# Mutations in a minibinder against a PqqD family protein

The target was a PqqD family protein from Sphingomonas.

Target sequence: MAEAEPLDAVALAVWGAALADSTLVTQSSGVIGAEVDGETVLIGVDTGRYYGFDPVGSAIWLAIATPIRVDALCAKMIAHFAGDARAITLETRTFVARLLSRGLARTAD

Starting binder sequence: QSAFMSFIELLYRLAKRFRREREAYEEEEEDGERIRFGFYESDLSPEEYEFLKEFRNILKKLQ

A model of the two together, with the target as the first chain:
């Protein structure tokens, strides 16, 4: 039986938490963007949308420029940012889920 | 080269738009137990979208 769709923010947190540690994630091809003063602006040409990431989100985006395991990504973010490791892991996984849901990132085989 | 410069101008305009939106929204992500990473998204205007479609076609011709 298909599960009901959760709220957007809750759904992304649940999906992010459910990503396997060994899953490789990377930037999608065909995404156009630039870094300006530590922030990222991306353009989804196929969708007609644009995206902005603050410096924290930009760090995640840069870290997935080549395929990286979800657990390794989270470890990098924990080492990079001050704060509670569980909170950083949750937010990193949620951010990755956001990227996947918008087609900005993909899982790599 | 004029299309490339227009694209660069668009990128700077989008970055400025994003920064304005972020600064107007004052919540600190380090407050409380949960850290929130900033993720902003919005639609391109119809004119911006049409430009990008043509820009992509130009790049294809160069490759």
């Amino acid at each position: 039986m298909a599960e009901a769709e959760p709220l957007d923010a809750v759904a992304l947190a649940v999906w992010g938490a459910a990503l396997a540690d060994s899953t490789l994630v990377t930037q999608s091809s065909g995404v156009i963007g630039a870094e300006v003063d530590g922030e990222t602006v991306l353009i989804g040409v196929d969708t007609g949308r644009y995206y902005g990431f603050d410096p924290v989100g930009s760090a995640i985006w840069l870290a997935i420029a080549t395929p990286i395991r979800v657990d390794a990504l989270c470890a990098k973010m924990i080492a990079h940012f001050a704060g509670d490791a569980r909170a950083i892991t949750l937010e990193t996984r949620t951010f990755v889920a956001r990227l996947l849901s918008r087609g900005l990132a993909r899982t790599a085989d | 080269q004029s299309a490339f410069m227009s694209f660069i101008e668009l990128l700077y305009r989008l970055a400025k738009r994003f920064r304005r939106e972020r600064e107007a929204y004052e919540e600190e992500e380090e407050d409380g137990e949960r850290i929130r990473f900033g993720f902003y998204e919005s639609d391109l205007s119809p004119e911006e979208y049409e430009f990008l479609k043509e820009f992509r076609n130009i790049l294809k011709k160069l490759q």

All structures and binding effects were computed, and none was measured.

## G38P and L52A

The G38P/L52A mutant appeared in prediction to bind more strongly than the starting binder, and it became the working design. In a binder loop, P38 rested against target D54, replacing the backbone hydrogen bond made by glycine. In the binder's second helix, A52 only grazed target I43 and V45, whereas leucine had pressed against I43. Proline may have stiffened the loop usefully, but the two effects were not separated.

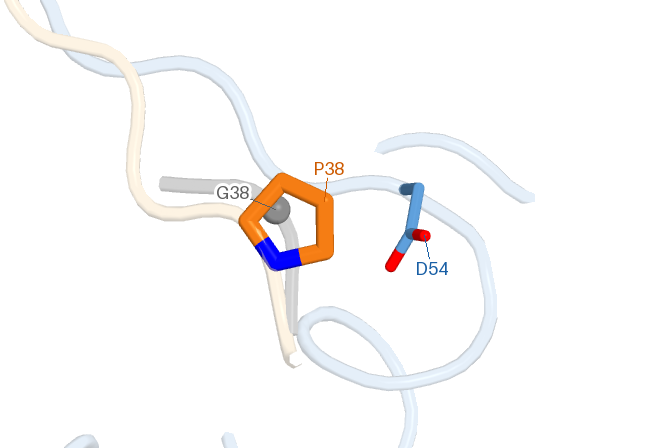
G38P beside target D54, with the old side chain in gray, the new one in orange and target residues in blue. In every panel, a dashed line is a polar contact in that particular model; only those that persist from model to model count as bonds in the text.

## L44K

Modeling suggested that L44K greatly loosened binding relative to the working design, and it was discarded. Binder L44, just beyond the binder's strand, had formed a backbone hydrogen bond with target G48 and nestled against G48, R49 and Y50. The mutant could not be placed reliably. Lysine probably suited this site poorly, removing a branched hydrophobic group and bringing positive charge near target R49.

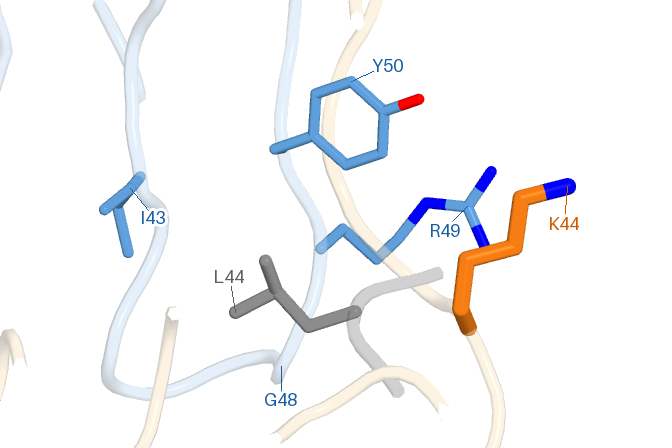
L44K laid onto the earlier design's pose, with target I43, G48, R49 and Y50.

## E41M and L44Q

Under E41M and L44Q, predicted binding was severely impaired, and neither was kept. E41, in the binder's strand, had formed salt bridges with target R49 and R102, which methionine cannot do. Glutamine made binder position 44 polar. No dependable pose emerged, and either change could have been responsible.

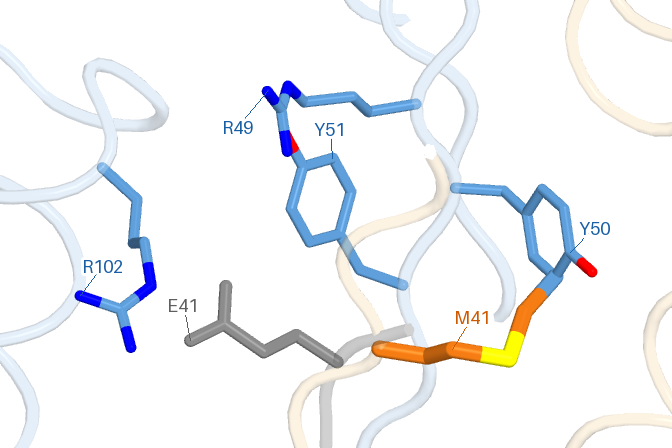
E41M with target R49, Y50, Y51 and R102.

## F7Y and Y40L

The F7Y/Y40L mutant was predicted to bind less tightly than the working design and was set aside. In the binder's first helix, Y7 still touched target I32 but lost I43. In the binder's strand, L40 preserved the backbone hydrogen bond to target G52 but gave up tyrosine's hydrogen bond to Y50 and its packing against Y50 and G52. Both losses may have contributed.

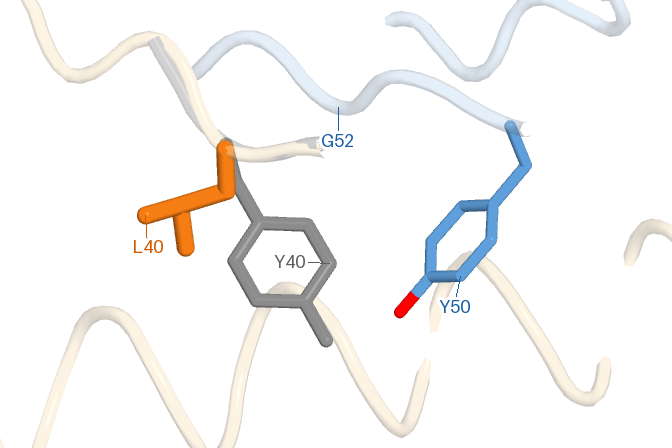
Y40L with target Y50 and G52.

## R34M and F39W

Computed binding of the R34M/F39W mutant resembled that of the working design, which was retained. Binder loop position 34 made no lasting target contact with either side chain. Binder W39 kept phenylalanine's contacts with target Y51, F53, F95, R98 and L99 and also reached R102 and L104. This largely hydrophobic site evidently had room for a bigger ring, without a net benefit.

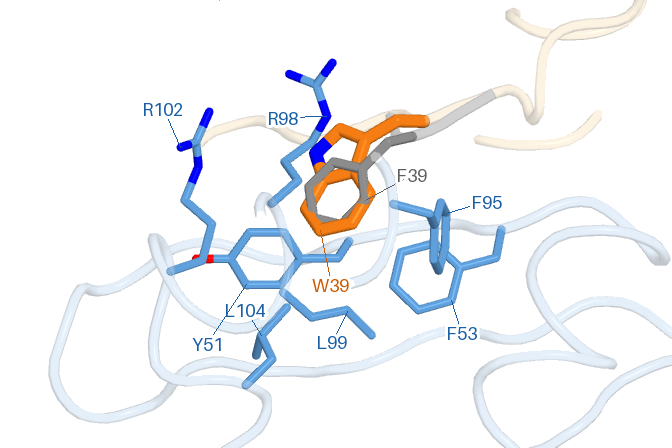
F39W among target Y51, F53, F95, R98, L99, R102 and L104.

## L14A and F18M

L14A and F18M were evaluated together and hurt predicted binding, so both were dropped. In the binder's first helix, L14 had covered target V41, I43 and Y50, while F18 had lain against E39, G52, F53 and D54. The mutant's placement was uncertain. Shortening L14 plausibly left a hydrophobic gap, although F18M may have shared the blame.

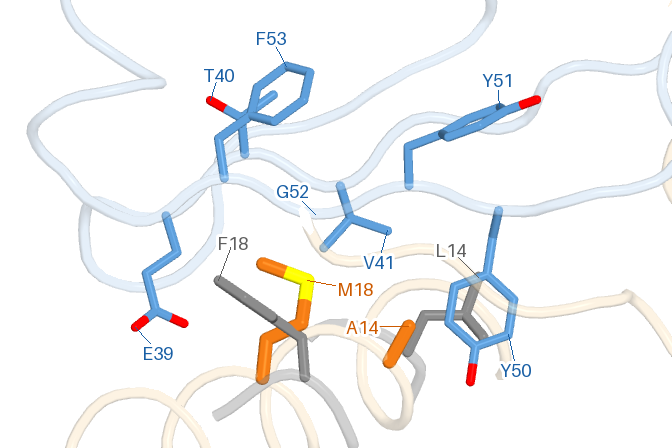
L14A and F18M with target E39, V41, Y50, G52 and neighboring residues.

## E21L and Y40F

The E21L/Y40F mutant seemed, by computation, to bind about as strongly as the working design and was not adopted. Position 21 in the binder's first helix had no persistent target contact before or after. Binder F40, like leucine earlier, kept only the backbone hydrogen bond to target G52, and binder L11 and R17 also lost contacts. The tyrosine hydroxyl thus looked dispensable, though the contacts did not explain why this mutant fared better than the one carrying leucine.

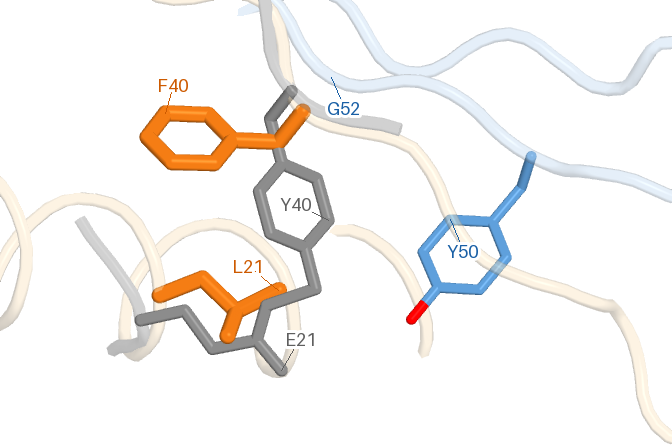
Y40F and E21L, with target Y50 and G52.

## R17K and Y40T

The modeled complex indicated that R17K with Y40T loosened binding, and the working design stood. K17, in the binder's first helix, leaned on target Y50 as arginine had. Binder T40 maintained the backbone bond to target G52 but lost the side-chain interactions with Y50 and G52. Removal of the ring was the likelier cause, although this pair did not isolate it.

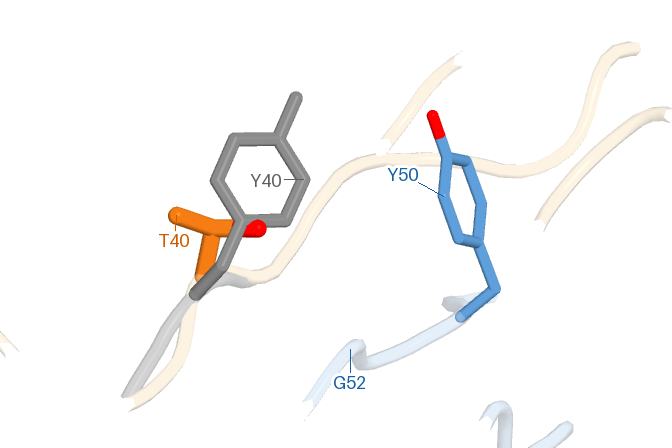
Y40T with target Y50 and G52.

## R17M and L44F

With R17M and L44F, binding was predicted to be sharply impaired, and both were rejected. The original binder residues had each touched target Y50, but the model gave no trustworthy arrangement for their replacements. Phenylalanine is hydrophobic, so position 44 may have required leucine's shape as well as its nonpolar character. A cost from R17M could not be excluded.

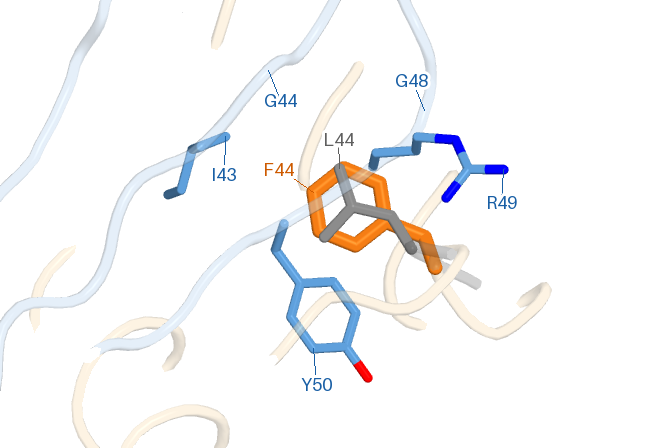
L44F with target I43, G44, G48, R49 and Y50.

## A15R

The A15R mutant was predicted to bind more tightly than the working design and replaced it. Alanine, in the binder's first helix, had touched only target V36. Arginine lay along V36 and V41, hydrogen-bonded to the V36 backbone and formed salt bridges with target D37 and E39, while binder R19 lost its bridge to D37. A long nonpolar stem with a positive tip apparently suited this boundary between hydrophobic and acidic surface. Elsewhere, binder F18 gained contact with target V41, and binder F7 and Y40 lost contact with target I43 and Y50, respectively.

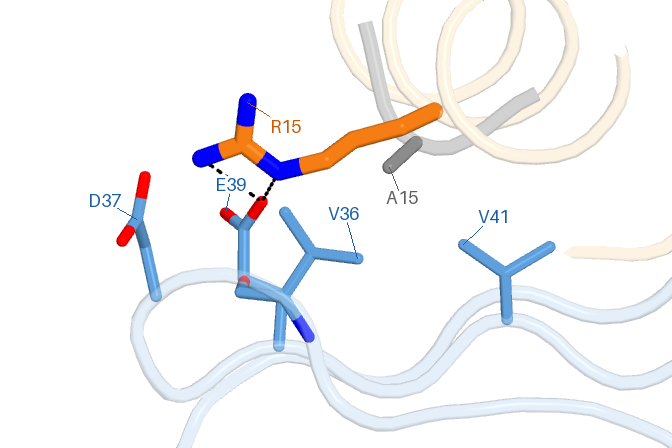
A15R with target V36, D37, E39 and V41.

## Y40T

Predicted binding of the single Y40T mutant trailed far behind that of the new working design, so tyrosine stayed. The backbone bond to target G52 survived, but side-chain packing there disappeared. Binder F18 also lost target V41, and binder L44 lost target Y50. Together with the leucine and phenylalanine mutants, this suggested that an aromatic ring at position 40 supported the surrounding interface.

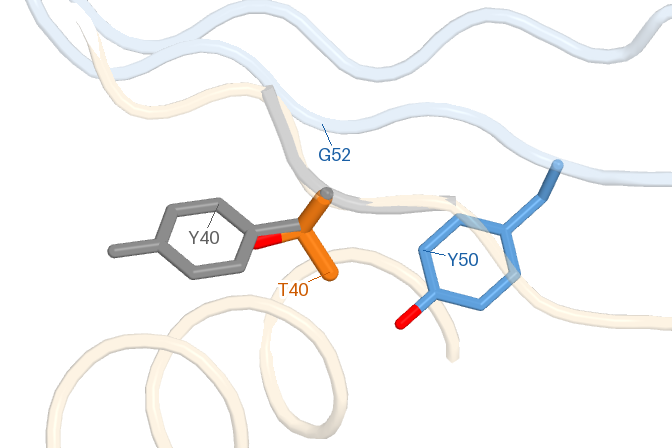
Y40T beside target Y50 and G52.

## I35Q and P38A

When evaluated together, I35Q and P38A neither helped nor hurt computed binding, and they were not carried forward. In the binder loop, I35 had only brushed target E91, and glutamine found no regular partner. Binder A38 exchanged proline's packing against target D54 for a backbone hydrogen bond. Binder Y40 regained target Y50, while binder F37 lost target V56 and I60, so gains and losses may have canceled.

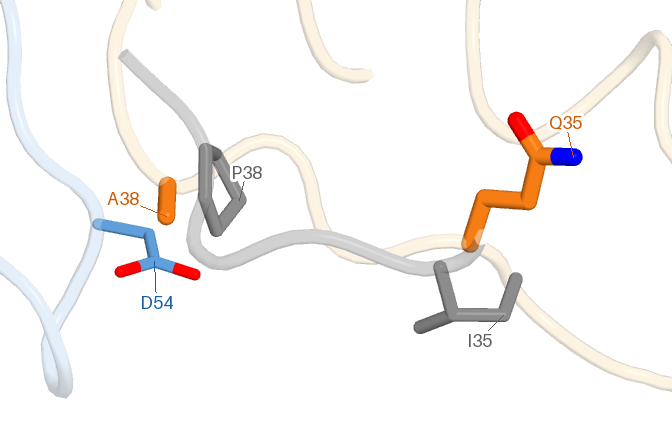
P38A and I35Q, with target D54.

## L10I and F37L

It seemed from the prediction that the L10I/F37L mutant bound about as strongly as the working design, which remained in place. In the binder's first helix, I10 made only marginal contact with target I43, where leucine had packed. Binder F37 had reached from its loop to target V56, I60, E91 and T92, but L37 merely skimmed D54. A new salt bridge from binder R36 to target D54 may have compensated, yet the contacts did not fully explain the tolerance.

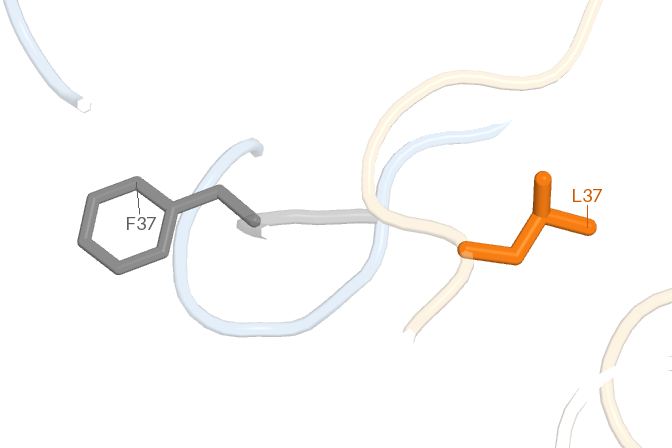
F37L, with the old binder laid onto the new pose and no target residue near enough to draw.

## F7Y and R17M

Modeling suggested that F7Y with R17M loosened binding considerably, and neither was retained. Binder Y7 traded packing against target I32 for a hydrogen bond to the G33 backbone. Binder M17 still touched target Y50, while binder Y12 and R15 lost target V36 and V41, respectively. The first helix may have shifted unfavorably, but neither mutation was tested alone.

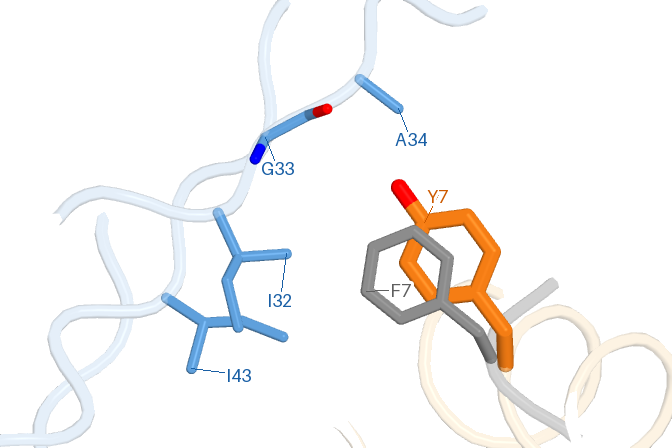
F7Y with target I32, G33, A34 and I43.

## F18L and F39M

Under F18L and F39M, predicted binding improved, and this mutant became the working design. Binder L18 kept target V41 and G52, released E39 and gained Y50 and Y51. Binder M39 kept target F53, F95, R98 and L99 but no longer reached Y51 or R102. The backbone of binder F37 gained a hydrogen bond to target R98. One or both nonaromatic side chains may have fitted more comfortably, despite methionine's smaller footprint.

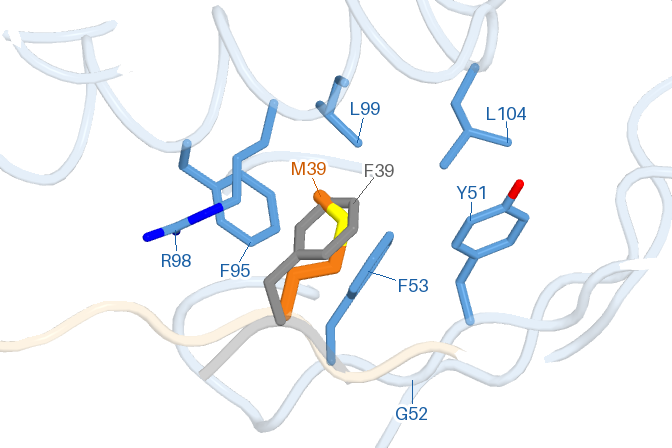
F39M with target Y51, G52, F53, F95, R98, L99 and L104.

## L11I and Y49L

The L11I/Y49L mutant was expected to bind more tightly than the working design and took its place. In the binder's first helix, I11 added target A34 to leucine's contacts with G33 and V41. In the second helix, L49 added target V45 to tyrosine's contact with G48. The bond between binder F37 and target R98 was lost. Broader hydrophobic coverage probably helped, though the credit could not be divided.

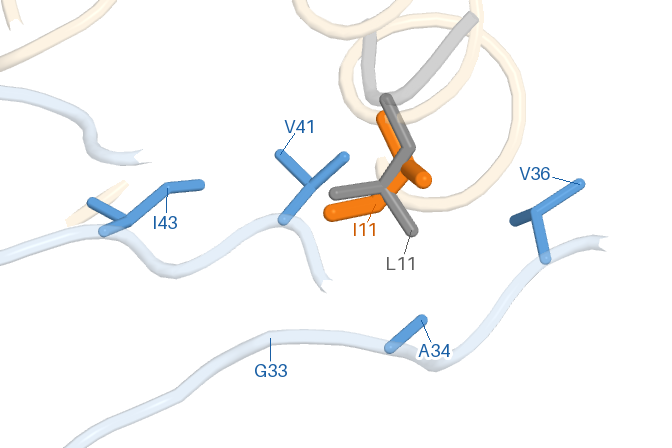
L11I with target G33, A34, V36, V41 and I43.

## R17F and I35M

Computed binding of the R17F/I35M mutant fell short of the working design's, and it was discarded. Binder F17 still lay against target Y50 but lacked arginine's charge and flexibility. In the binder loop, I35 had by now settled against target G83 and A87, whereas methionine touched I88 instead. These modest contact changes did not clearly account for the decline.

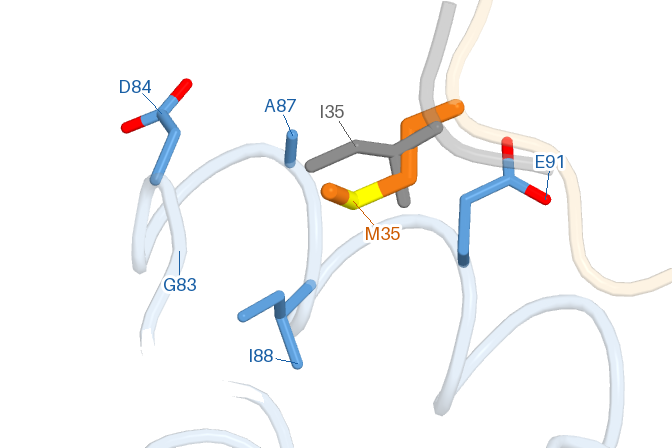
I35M with target G83, D84, A87, I88 and E91.

## F37D and D43K

F37D and D43K, assessed as a pair, hurt predicted binding and were not kept. Binder D37 formed a salt bridge with target R98 but abandoned phenylalanine's contacts with V56, I60, I88, E91 and T92. In the binder's strand, K43 still touched target R49 but replaced a salt bridge with a pairing of like charges. Given the earlier tolerance of leucine at position 37, lost aromatic packing alone was a doubtful explanation, and either new charge may have mattered.

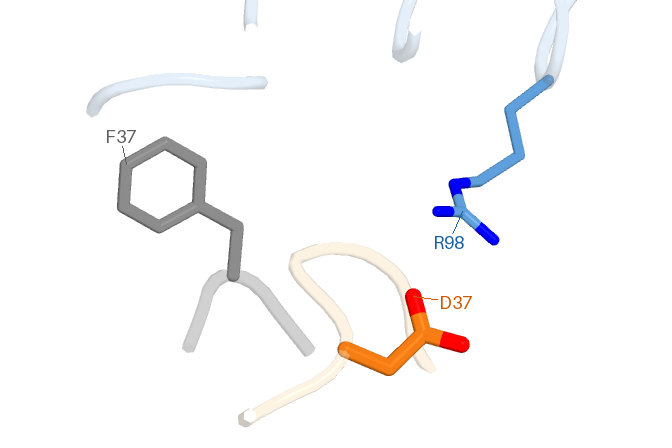
F37D with target R98, showing the old binder laid onto the new pose.

## Final design

The best design carried L11I, A15R, F18L, G38P, F39M, Y49L and L52A. It was predicted to bind far more strongly than the starting binder, with a confidently modeled interface.

Final binder sequence: QSAFMSFIELIYRLRKRLRREREAYEEEEEDGERIRFPMYESDLSPEELEFAKEFRNILKKLQ

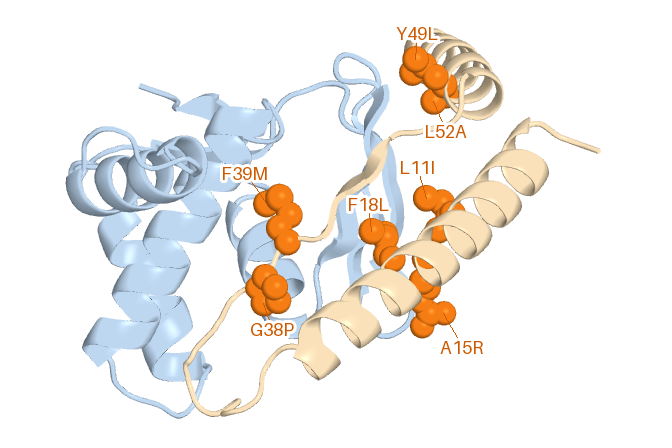
The whole final complex, with the target in pale blue, the binder in pale orange and side chains that differ from the start as orange spheres.

## What the predictions favor

The predictions favored a binder strand and adjoining loop paired through backbone hydrogen bonds with target G48, Y50 and G52. The clearest preferences here were an aromatic ring at binder position 40 and leucine at 44. Acidic binder residues at 41 and 43 complemented target R49 and R102, although their contributions were not isolated.

On the binder's first helix, the favored design presented F7, L10, I11, L14 and L18 to the target's hydrophobic strand surface around I32, V41, I43 and Y50. Arginine at 15, the only gain traced to a single mutation, engaged target D37 and E39. Binder M39 occupied the site around target F53, F95 and L99, and binder L49 covered target V45. Binder F37 lay against the target's helices, although a mutant with leucine there was tolerated.

The predictions argued most directly against threonine at binder position 40 and lysine at 44. Paired mutants also counseled caution about other replacements of L44, shortening L14, tyrosine at 7, replacing R17, aspartate at 37 and removing the acidic side chains at 41 and 43.